The target was a gamma-glutamylcyclotransferase AIG2-like domain-containing protein from Actinomycetota, possibly a single domain of it.

Target sequence: MEKPPVFVYGTLKQGEKLFHHISHTVKEILPAYIEGTLYDTPFGYPLLVCGNAEDSPRITGTLLIPLDDLYDEMVRIIDVIEGEAGFSKELKEVTLESGSRLGAIVHCYHEPPPYAQPFYGTEWP

Starting nanobody, numbered sequentially along the chain: EVQLVESGGGVVQPGGSLRLSCVASRITSGRPIMAWYRQTPGNQRDWLATILEYGGTAYADSVKGRFTVSRDNAKNTVYLQMNSLRPEDTALYYCRDGTYGYWGQGTLVTVSS

This is the structural model for those sequences.
Amino acid sequence: MEKPPVFVYGTLKQGEKLFHHISHTVKEILPAYIEGTLYDTPFGYPLLVCGNAEDSPRITGTLLIPLDDLYDEMVRIIDVIEGEAGFSKELKEVTLESGSRLGAIVHCYHEPPPYAQPFYGTEWP
Amino acid sequence: EVQLVESGGGVVQPGGSLRLSCVASRITSGRPIMAWYRQTPGNQRDWLATILEYGGTAYADSVKGRFTVSRDNAKNTVYLQMNSLRPEDTALYYCRDGTYGYWGQGTLVTVSS
């Protein structure tokens, strides 16, 4: 996929604290799932440690599909927001409600940082 | 009612620099998201740079390293510093308010010998 959409699971979800930074760039929003482990943080946002299909829970989030001409705007804004919080940009497979799988940009950690707190659930908050 | 006024456009030689300004005509509370775009005839507007509410900045690949967006909140003004200008930067340049979606009238930049 030449222009993969963005999977969000925290403050960038529609209705959450930071969505307004990118809302004008959004064409479509779809429920989606990614394999990984959610953590909470003391900073008011969650943290995903990316996993694999065999060993990791399914985490609920949404897929943001940009307007065709605003793809770069959405992605670069999200990169700035997530980079300041120390997330790594990854391309991972996500699963739609239809069961279809596709590649999506996700911002996650490879291992929980020291401030990560347990989160007992699969959908933040 | 909010009005955005771009200024600072003009004619410049390749390799030159210009600084564009975007002034909001009415103060609103907060620090709005502001962005710069440009447009050539027959094409859609191209996104160039955004300055976020908290001051973070994002750039299109075509201008990263050459253009810098900044803001002076006391003056309700957003700037676009354009360096190392090329003929393909010739365009009408717009600012846009990300909160209300207003556009300015544009300021023309022409890069030619």
């Amino acid at each position: 996929m030449e222009k993969p959409p963005v999977f969000v699971y925290g403050t960038l979800k529609q209705g959450e604290k930071l969505f307004h930074h990118i809302s004008h760039t959004v064409k479509e929003i779809l429920p989606a799932y990614i394999e990984g482990t959610l953590y909470d943080t003391p900073f008011g946002y969650p943290l995903l440690v990316c996993g694999n299909a065999e060993d990791s829970p399914r985490i609920t989030g949404t897929l943001l599909i940009p307007l065709d001409d605003l793809y770069d705007e959405m992605v670069r804004i999200i990169d700035v927001i997530e980079g300041e919080a120390g997330f790594s940009k990854e391309l991972k497979e996500v699963t739609l409600e239809s069961g279809s799988r596709l590649g999506a940009i996700v911002h996650c950690y490879h291992e929980p940082p020291p401030y990560a707190q347990p989160f007992y659930g699969t959908e933040w908050p | 009612e909010v009005q955005l006024v771009e200024s600072g456009g003009g004619v410049v030689q390749p390799g030159g620099s210009l600084r564009l300004s975007c002034v909001a005509s009415r103060i609103t509370s907060g620090r709005p998201i502001m962005a710069w775009y440009r447009q050539t005839p027959g094409n859609q507007r191209d996104w160039l740079a955004t300055i976020l509410e908290y001051g973070g900045t994002a750039y299109a690949d075509s201008v990263k390293g050459r253009f810098t967006v900044s803001r002076d909140n006391a003056k309700n003004t957003v700037y676009l510093q354009m360096n190392s200008l090329r003929p393909e930067d010739t365009a009408l340049y717009y600012c846009r308010d990300g909160t209300y979606g207003y556009w300015g009238q544009g300021t023309l930049v022409t890069v030619s010998s």

All structures and binding outcomes described here were computed, and none was measured.

Bearing the Y54F and G98S substitutions, the binder was predicted to bind more strongly than the starting design. In CDR2, Tyr54 had rested against the target's Ile81 and Glu84, and the more hydrophobic Phe54 also reached Val80. In CDR3, Ser98 met the target's His24, where glycine had made no lasting contact. Either addition could have helped, and this variant became the template.

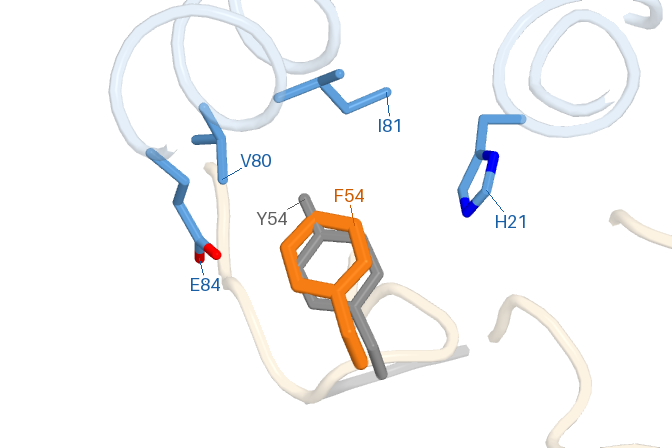
Y54F beside target His21, Val80, Ile81 and Glu84, with the old side chain gray, the new one orange and target residues blue. In every panel, a dashed line is a polar contact in that particular model; the description keeps to bonds found in a majority of the models.

The I33G and F54Y variant, modelled with the target, seemed about equal to the template as a binder. The restored tyrosine traded the target's Val80 for His21 and hydrogen-bonded to Glu84, while binder Leu52 reached target Ile81. However, glycine in CDR1 gave up Ile33's contacts with the target's His20 and His21, and Ser98 lost target His24. Gains and losses may have cancelled, and the template was retained.

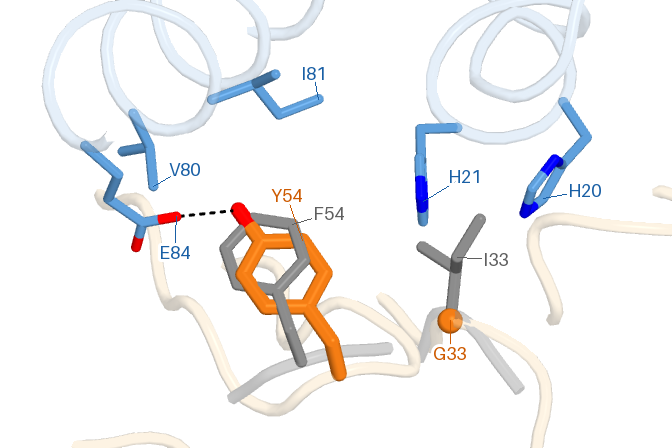
F54Y and I33G with target His20, His21, Val80, Ile81 and Glu84.

Introducing I33V with F54Y gave a predicted improvement in binding. Tyr54 and Leu52 made the same gains as before, but Val33 stayed against the target's His21, losing only His20, and Ser98 kept target His24. This variant differed from the previous one only at position 33, so valine was favored over glycine, probably because it preserved nonpolar contact with the histidine ring. It became the template.

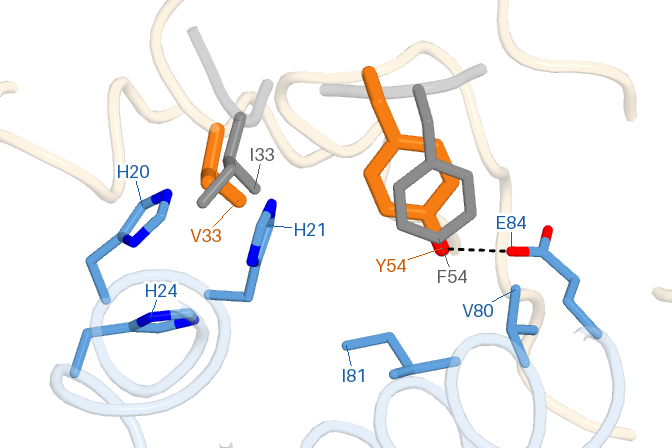
F54Y and I33V with target His20, His21, His24, Val80, Ile81 and Glu84.

With Y54H and A58G, the binder was expected to bind far less strongly. It could not be placed reliably on the target, so its contacts were unknown. Histidine shortened the side chain that had reached the target's Glu84, while glycine removed the CDR2 methyl group lying against target Arg76 and Ile77. Either could have been responsible, and both were discarded.

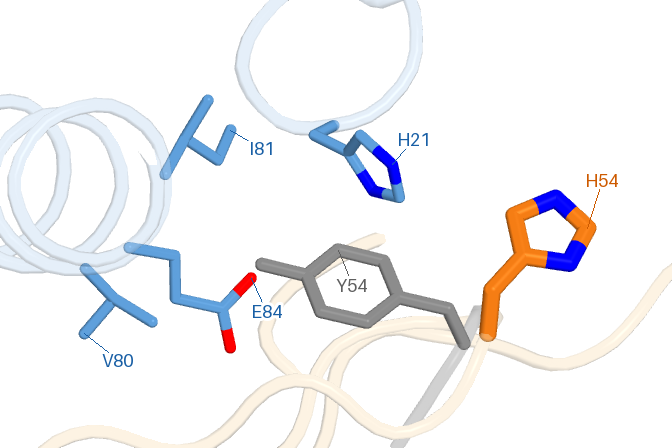
Y54H with target His21, Val80, Ile81 and Glu84.

The V33A and Y54R variant appeared in the model to be a much weaker binder. Ala33 only grazed the target's His21, and Arg54 found no stable partner, despite the nearby negative charge of target Glu84. Binder Tyr37 and Tyr59 gained hydrogen bonds, but Thr50 lost its bond to target Glu73, Tyr37 left Leu70, and Leu52 exchanged Ile77 for Val80. Since even glycine had been tolerated at position 33, losing the aromatic ring at 54 was the likelier cause.

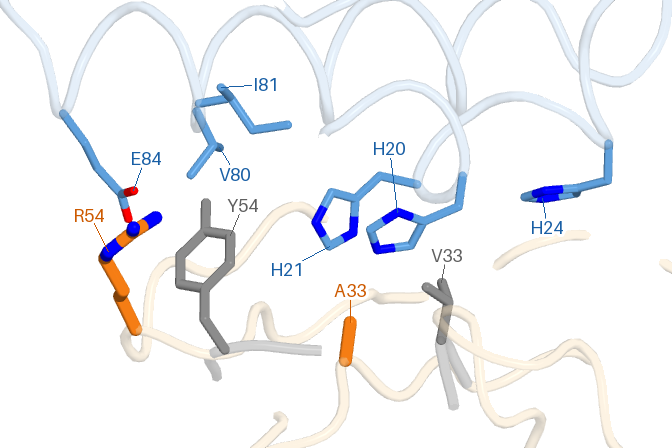
Y54R and V33A with target His20, His21, His24, Val80, Ile81 and Glu84.

Combining L52F and A58L produced a steep decline in predicted binding, and no dependable binding geometry emerged. In the template, Leu52 nestled among the target's His21, Ile77 and Ile81, and Ala58 lay against Arg76 and Ile77. Both replacements were hydrophobic but larger, so they may have overcrowded the helical surface around Ile77.

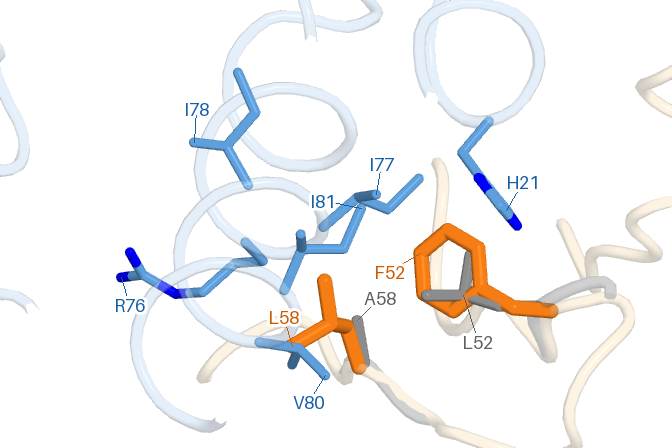
L52F and A58L laid onto the template's pose, with target His21, Arg76, Ile77, Ile78, Val80 and Ile81.

Carrying R31N, E53S and G56A, the binder was computed to bind more strongly. In CDR2, Glu53 had hydrogen-bonded to the target's His20 and leaned on His21, whereas the shorter Ser53 hydrogen-bonded to both. Ala56 brushed target Val80 as well as Glu84, and CDR1 position 31 made no sustained contact before or after. Binder Tyr54 lost target Ile81. The serine's fit to the histidines offered the clearest explanation, although it was never tested alone. All three substitutions entered the template.

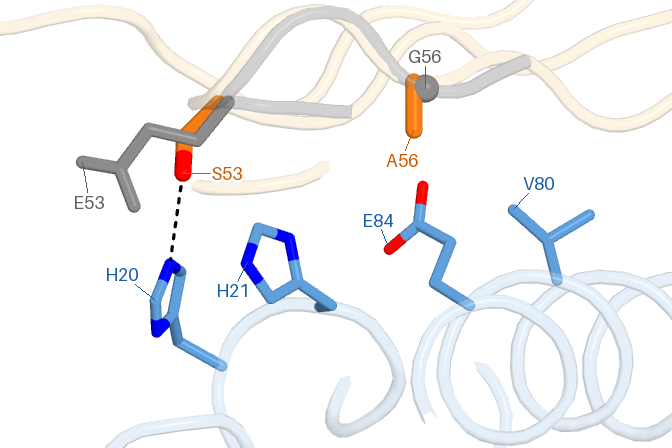
E53S and G56A with target His20, His21, Val80 and Glu84.

The T50M and S98F variant was, by prediction, a far weaker binder, with no trustworthy placement on the target. Thr50 in CDR2 had served a dual role, hydrogen-bonding to the target's Glu73 while touching Ile77, and methionine lacked the necessary hydroxyl. Phenylalanine also put a large ring where Ser98 had met target His24. Lost polar bonding or added bulk could each have explained the result.

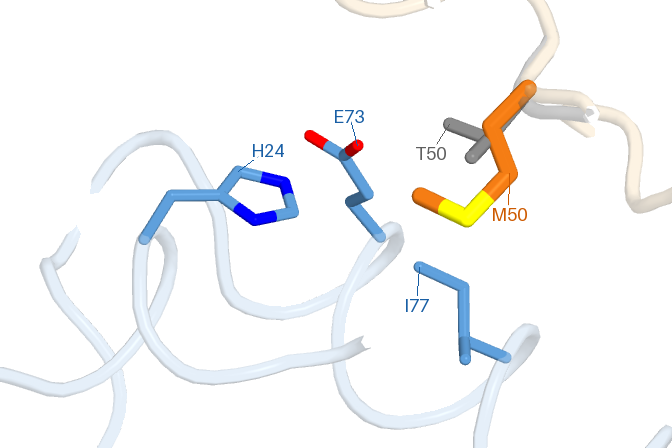
T50M laid onto the template's pose, with target His24, Glu73 and Ile77.

Introducing S53N and Y54N led to a large fall in modelled binding. Asn53 merely skimmed the target's His20 and His21, losing serine's hydrogen bonds. Asn54 still bonded to target Glu84 but lacked the ring contact with His21. Binder Gln44 reached target Asp69, while Tyr37, Thr50 and Leu52 lost interactions with Leu70, Glu73 and Ile77, respectively. A hydrogen bond to Glu84 was evidently not enough to preserve the interface.

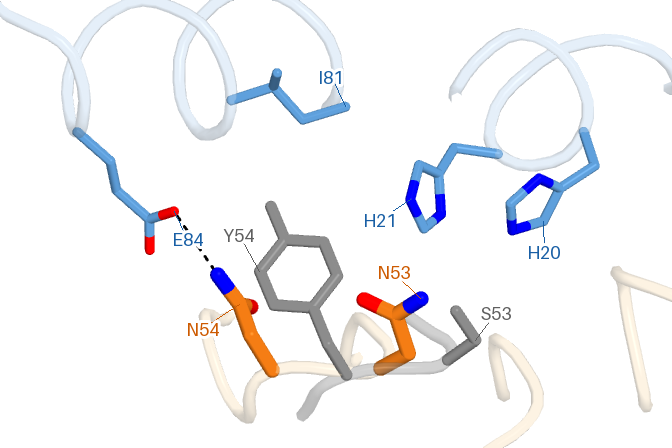
Y54N and S53N with target His20, His21, Ile81 and Glu84.

Bearing A35L and Y54N, the binder was predicted to bind much less strongly, and its position on the target was unresolved. Ala35, at the end of CDR1, had only lightly touched the target's Glu73, so leucine may have pressed nonpolar bulk against that carboxylate. Asparagine again removed the ring at binder position 54, however, so the leucine could not be blamed alone.

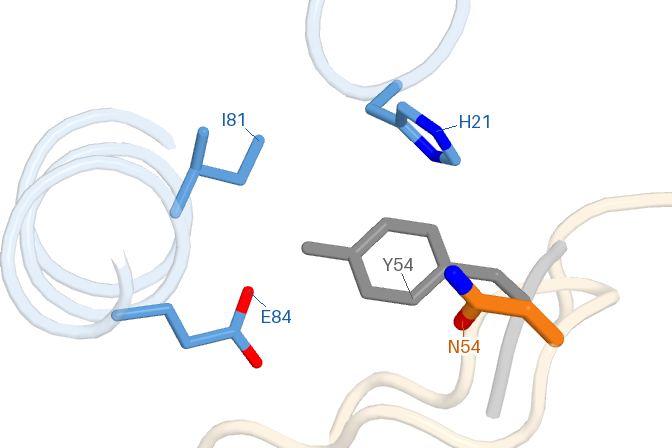
Y54N laid onto the template's pose, with target His21, Ile81 and Glu84.

The V33Q and A58Y variant seemed a far poorer binder in the prediction, which yielded no credible complex. Glutamine placed a longer, polar side chain where valine had rested on the target's His21. Tyrosine demanded much more room than alanine beside target Arg76 and Ile77. Either might have disrupted a close fit.

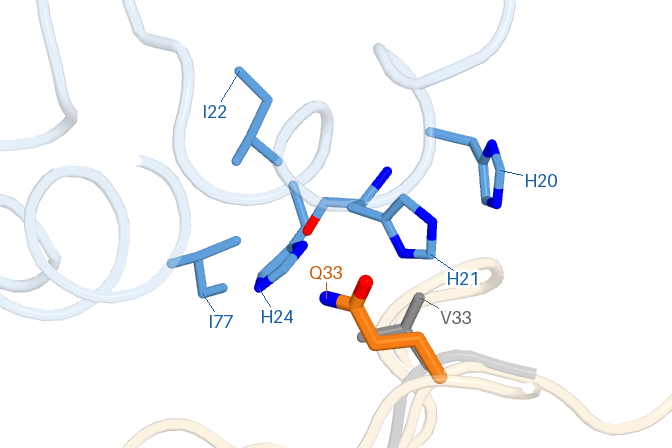
V33Q laid onto the template's pose, with target His20, His21, Ile22, His24 and Ile77.

Substituting Y54L and R96P brought a decline in expected binding, and the binder sat differently on the target. Leu54 still touched the target's Glu84 but lost the hydrogen bond to it and the contact with His21. In CDR3, proline gave up Arg96's contact with target His24 and may also have constrained the loop. Losing contacts in both loops plausibly allowed the shift, and the template was kept.

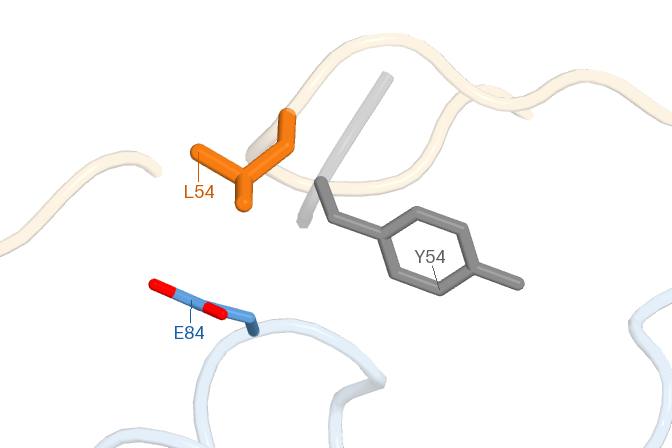
Y54L with target Glu84, the template binder laid onto the new pose.

With A35V, L52V and R96G, the binder was computed to bind far more weakly and could not be positioned with confidence. Val35 added bulk near the target's Glu73, Val52 shortened the side chain that had spanned target His21, Ile77 and Ile81, and Gly96 removed the one that had met His24. The shortened residues may have left gaps, but the individual effects could not be separated.

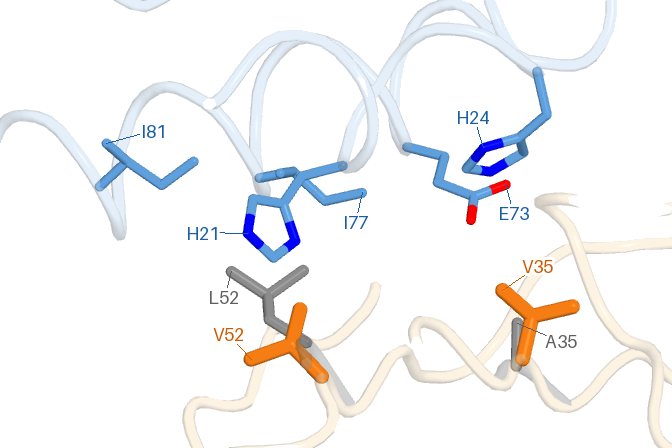
L52V and A35V laid onto the template's pose, with target His21, His24, Glu73, Ile77 and Ile81.

The A58M and R96K variant emerged from modelling as a much weaker binder, without a well-defined orientation. Lysine kept the positive charge but lacked arginine's flat guanidinium group, which may have suited the target's His24 ring. Methionine, although flexible, again enlarged position 58 against target Arg76 and Ile77, consistent with a shortage of space there.

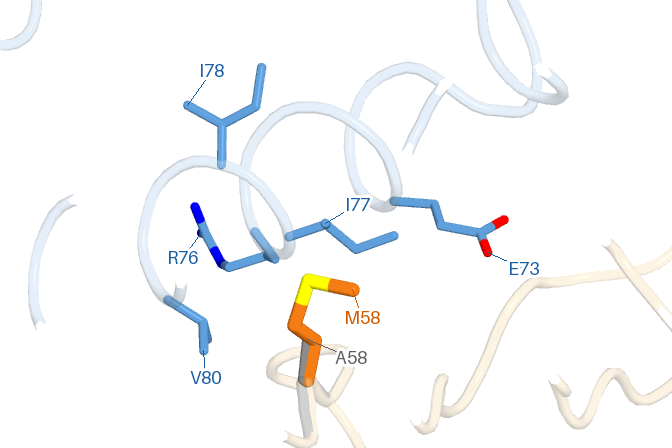
A58M laid onto the template's pose, with target Glu73, Arg76, Ile77, Ile78 and Val80.

Introducing L52R, S53Y and T57Y caused a sharp drop in predicted binding and left the complex uncertain. Arginine brought a charge to the site beside the target's Ile77 and Ile81, and Tyr53 replaced the compact serine that had bonded to target His20 and His21. Tyr57 enlarged a residue that had scarcely reached target Val80. Together they probably made CDR2 too bulky for this surface.

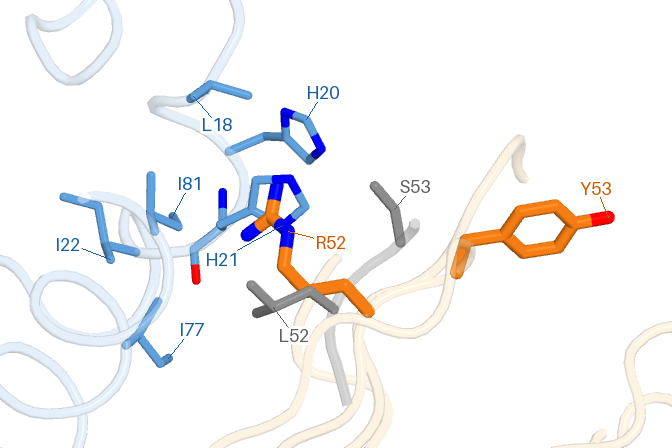
L52R and S53Y laid onto the template's pose, with target Leu18, His20, His21, Ile22, Ile77 and Ile81.

Bearing A56R, A58V and R96V, the binder was expected to bind far less strongly. Arg56 lay against the target's Val80 and formed a salt bridge with Glu84, both only brushed by alanine. Binder Gln44 reached target Asp69, and the Tyr59 backbone bonded to target Arg76. However, Val58 exchanged the target's Ile77 for Val80 while keeping Arg76, and Val96 lost His24. Those losses may have outweighed the gains, although the contacts did not fully explain so large a decline.

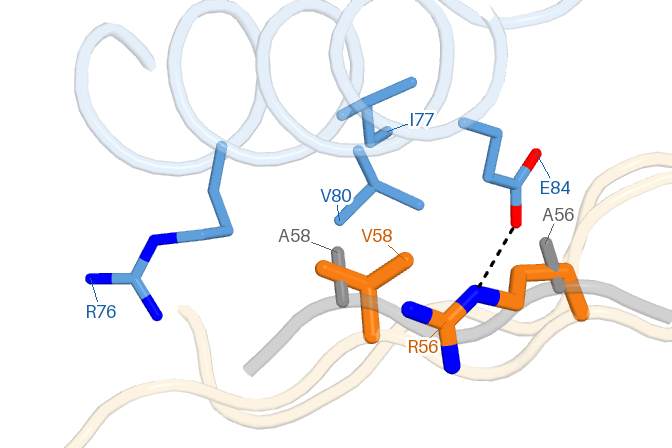
A58V and A56R with target Arg76, Ile77, Val80 and Glu84.

The T50I, Y54H and Y59E variant was modelled as a far weaker binder, with no reliable arrangement on the target. Isoleucine removed the hydroxyl that had bonded to the target's Glu73, and histidine again displaced the tyrosine bridging target His21 and Glu84. Glu59 offered a charge complementary to target Arg76, which Tyr59 had only grazed, but any benefit was not apparent in this combination.

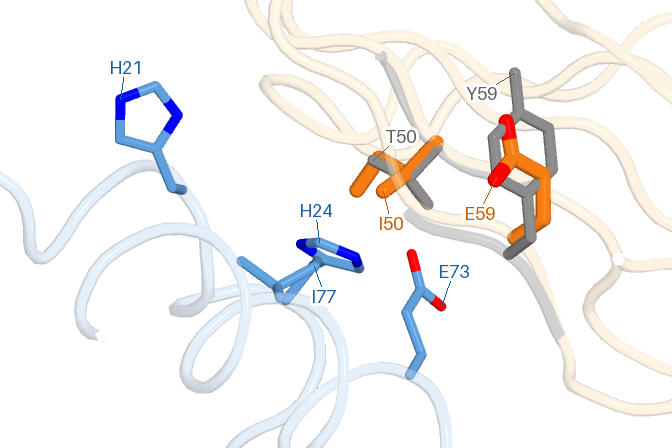
T50I and Y59E laid onto the template's pose, with target His21, His24, Glu73 and Ile77.

The best design overall was therefore the template carrying R31N, I33V, E53S, G56A and G98S, with Tyr54 restored. It was predicted to bind far better than the starting nanobody, through a confidently modelled interface.

Final sequence: EVQLVESGGGVVQPGGSLRLSCVASRITSGNPVMAWYRQTPGNQRDWLATILSYGATAYADSVKGRFTVSRDNAKNTVYLQMNSLRPEDTALYYCRDSTYGYWGQGTLVTVSS

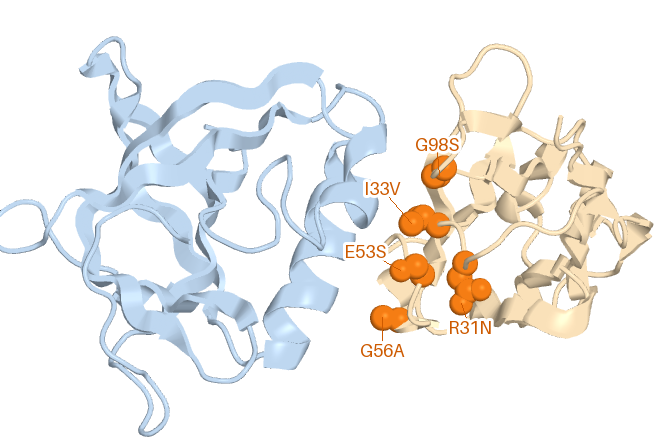
The final complex, with the target pale blue, the binder pale orange and side chains that differ from the start as orange spheres.

The predictions favored a binder that fitted closely against this target's largely helical surface. Its His20, His21 and His24 were best met by a small hydrogen-bonding serine at binder position 53, a compact valine at 33, and Arg96 with Ser98. The region around target Ile77 and Ile81 suited a medium-sized leucine at 52, alanine at 58, and a threonine at 50 that also bonded to Glu73. Position 54 favored a large aromatic ring, with tyrosine both touching target His21 and bonding to Glu84. The binder's framework completed the interface: Tyr37 met target Leu70 and bonded to Glu73, Trp47 lay across Asp72, Glu73 and Arg76, and Asp61 formed a salt bridge with Arg76.

The predictions disfavored variants that enlarged binder position 35, resized 52 or 58, removed the hydroxyl at 50, replaced Arg96, or put anything tested other than tyrosine or phenylalanine at 54. Because these substitutions always came in combinations, each warning remained an inference. Modest adjustments that preserved the existing contacts fared best in the models, and an added salt bridge did not make up for changes elsewhere.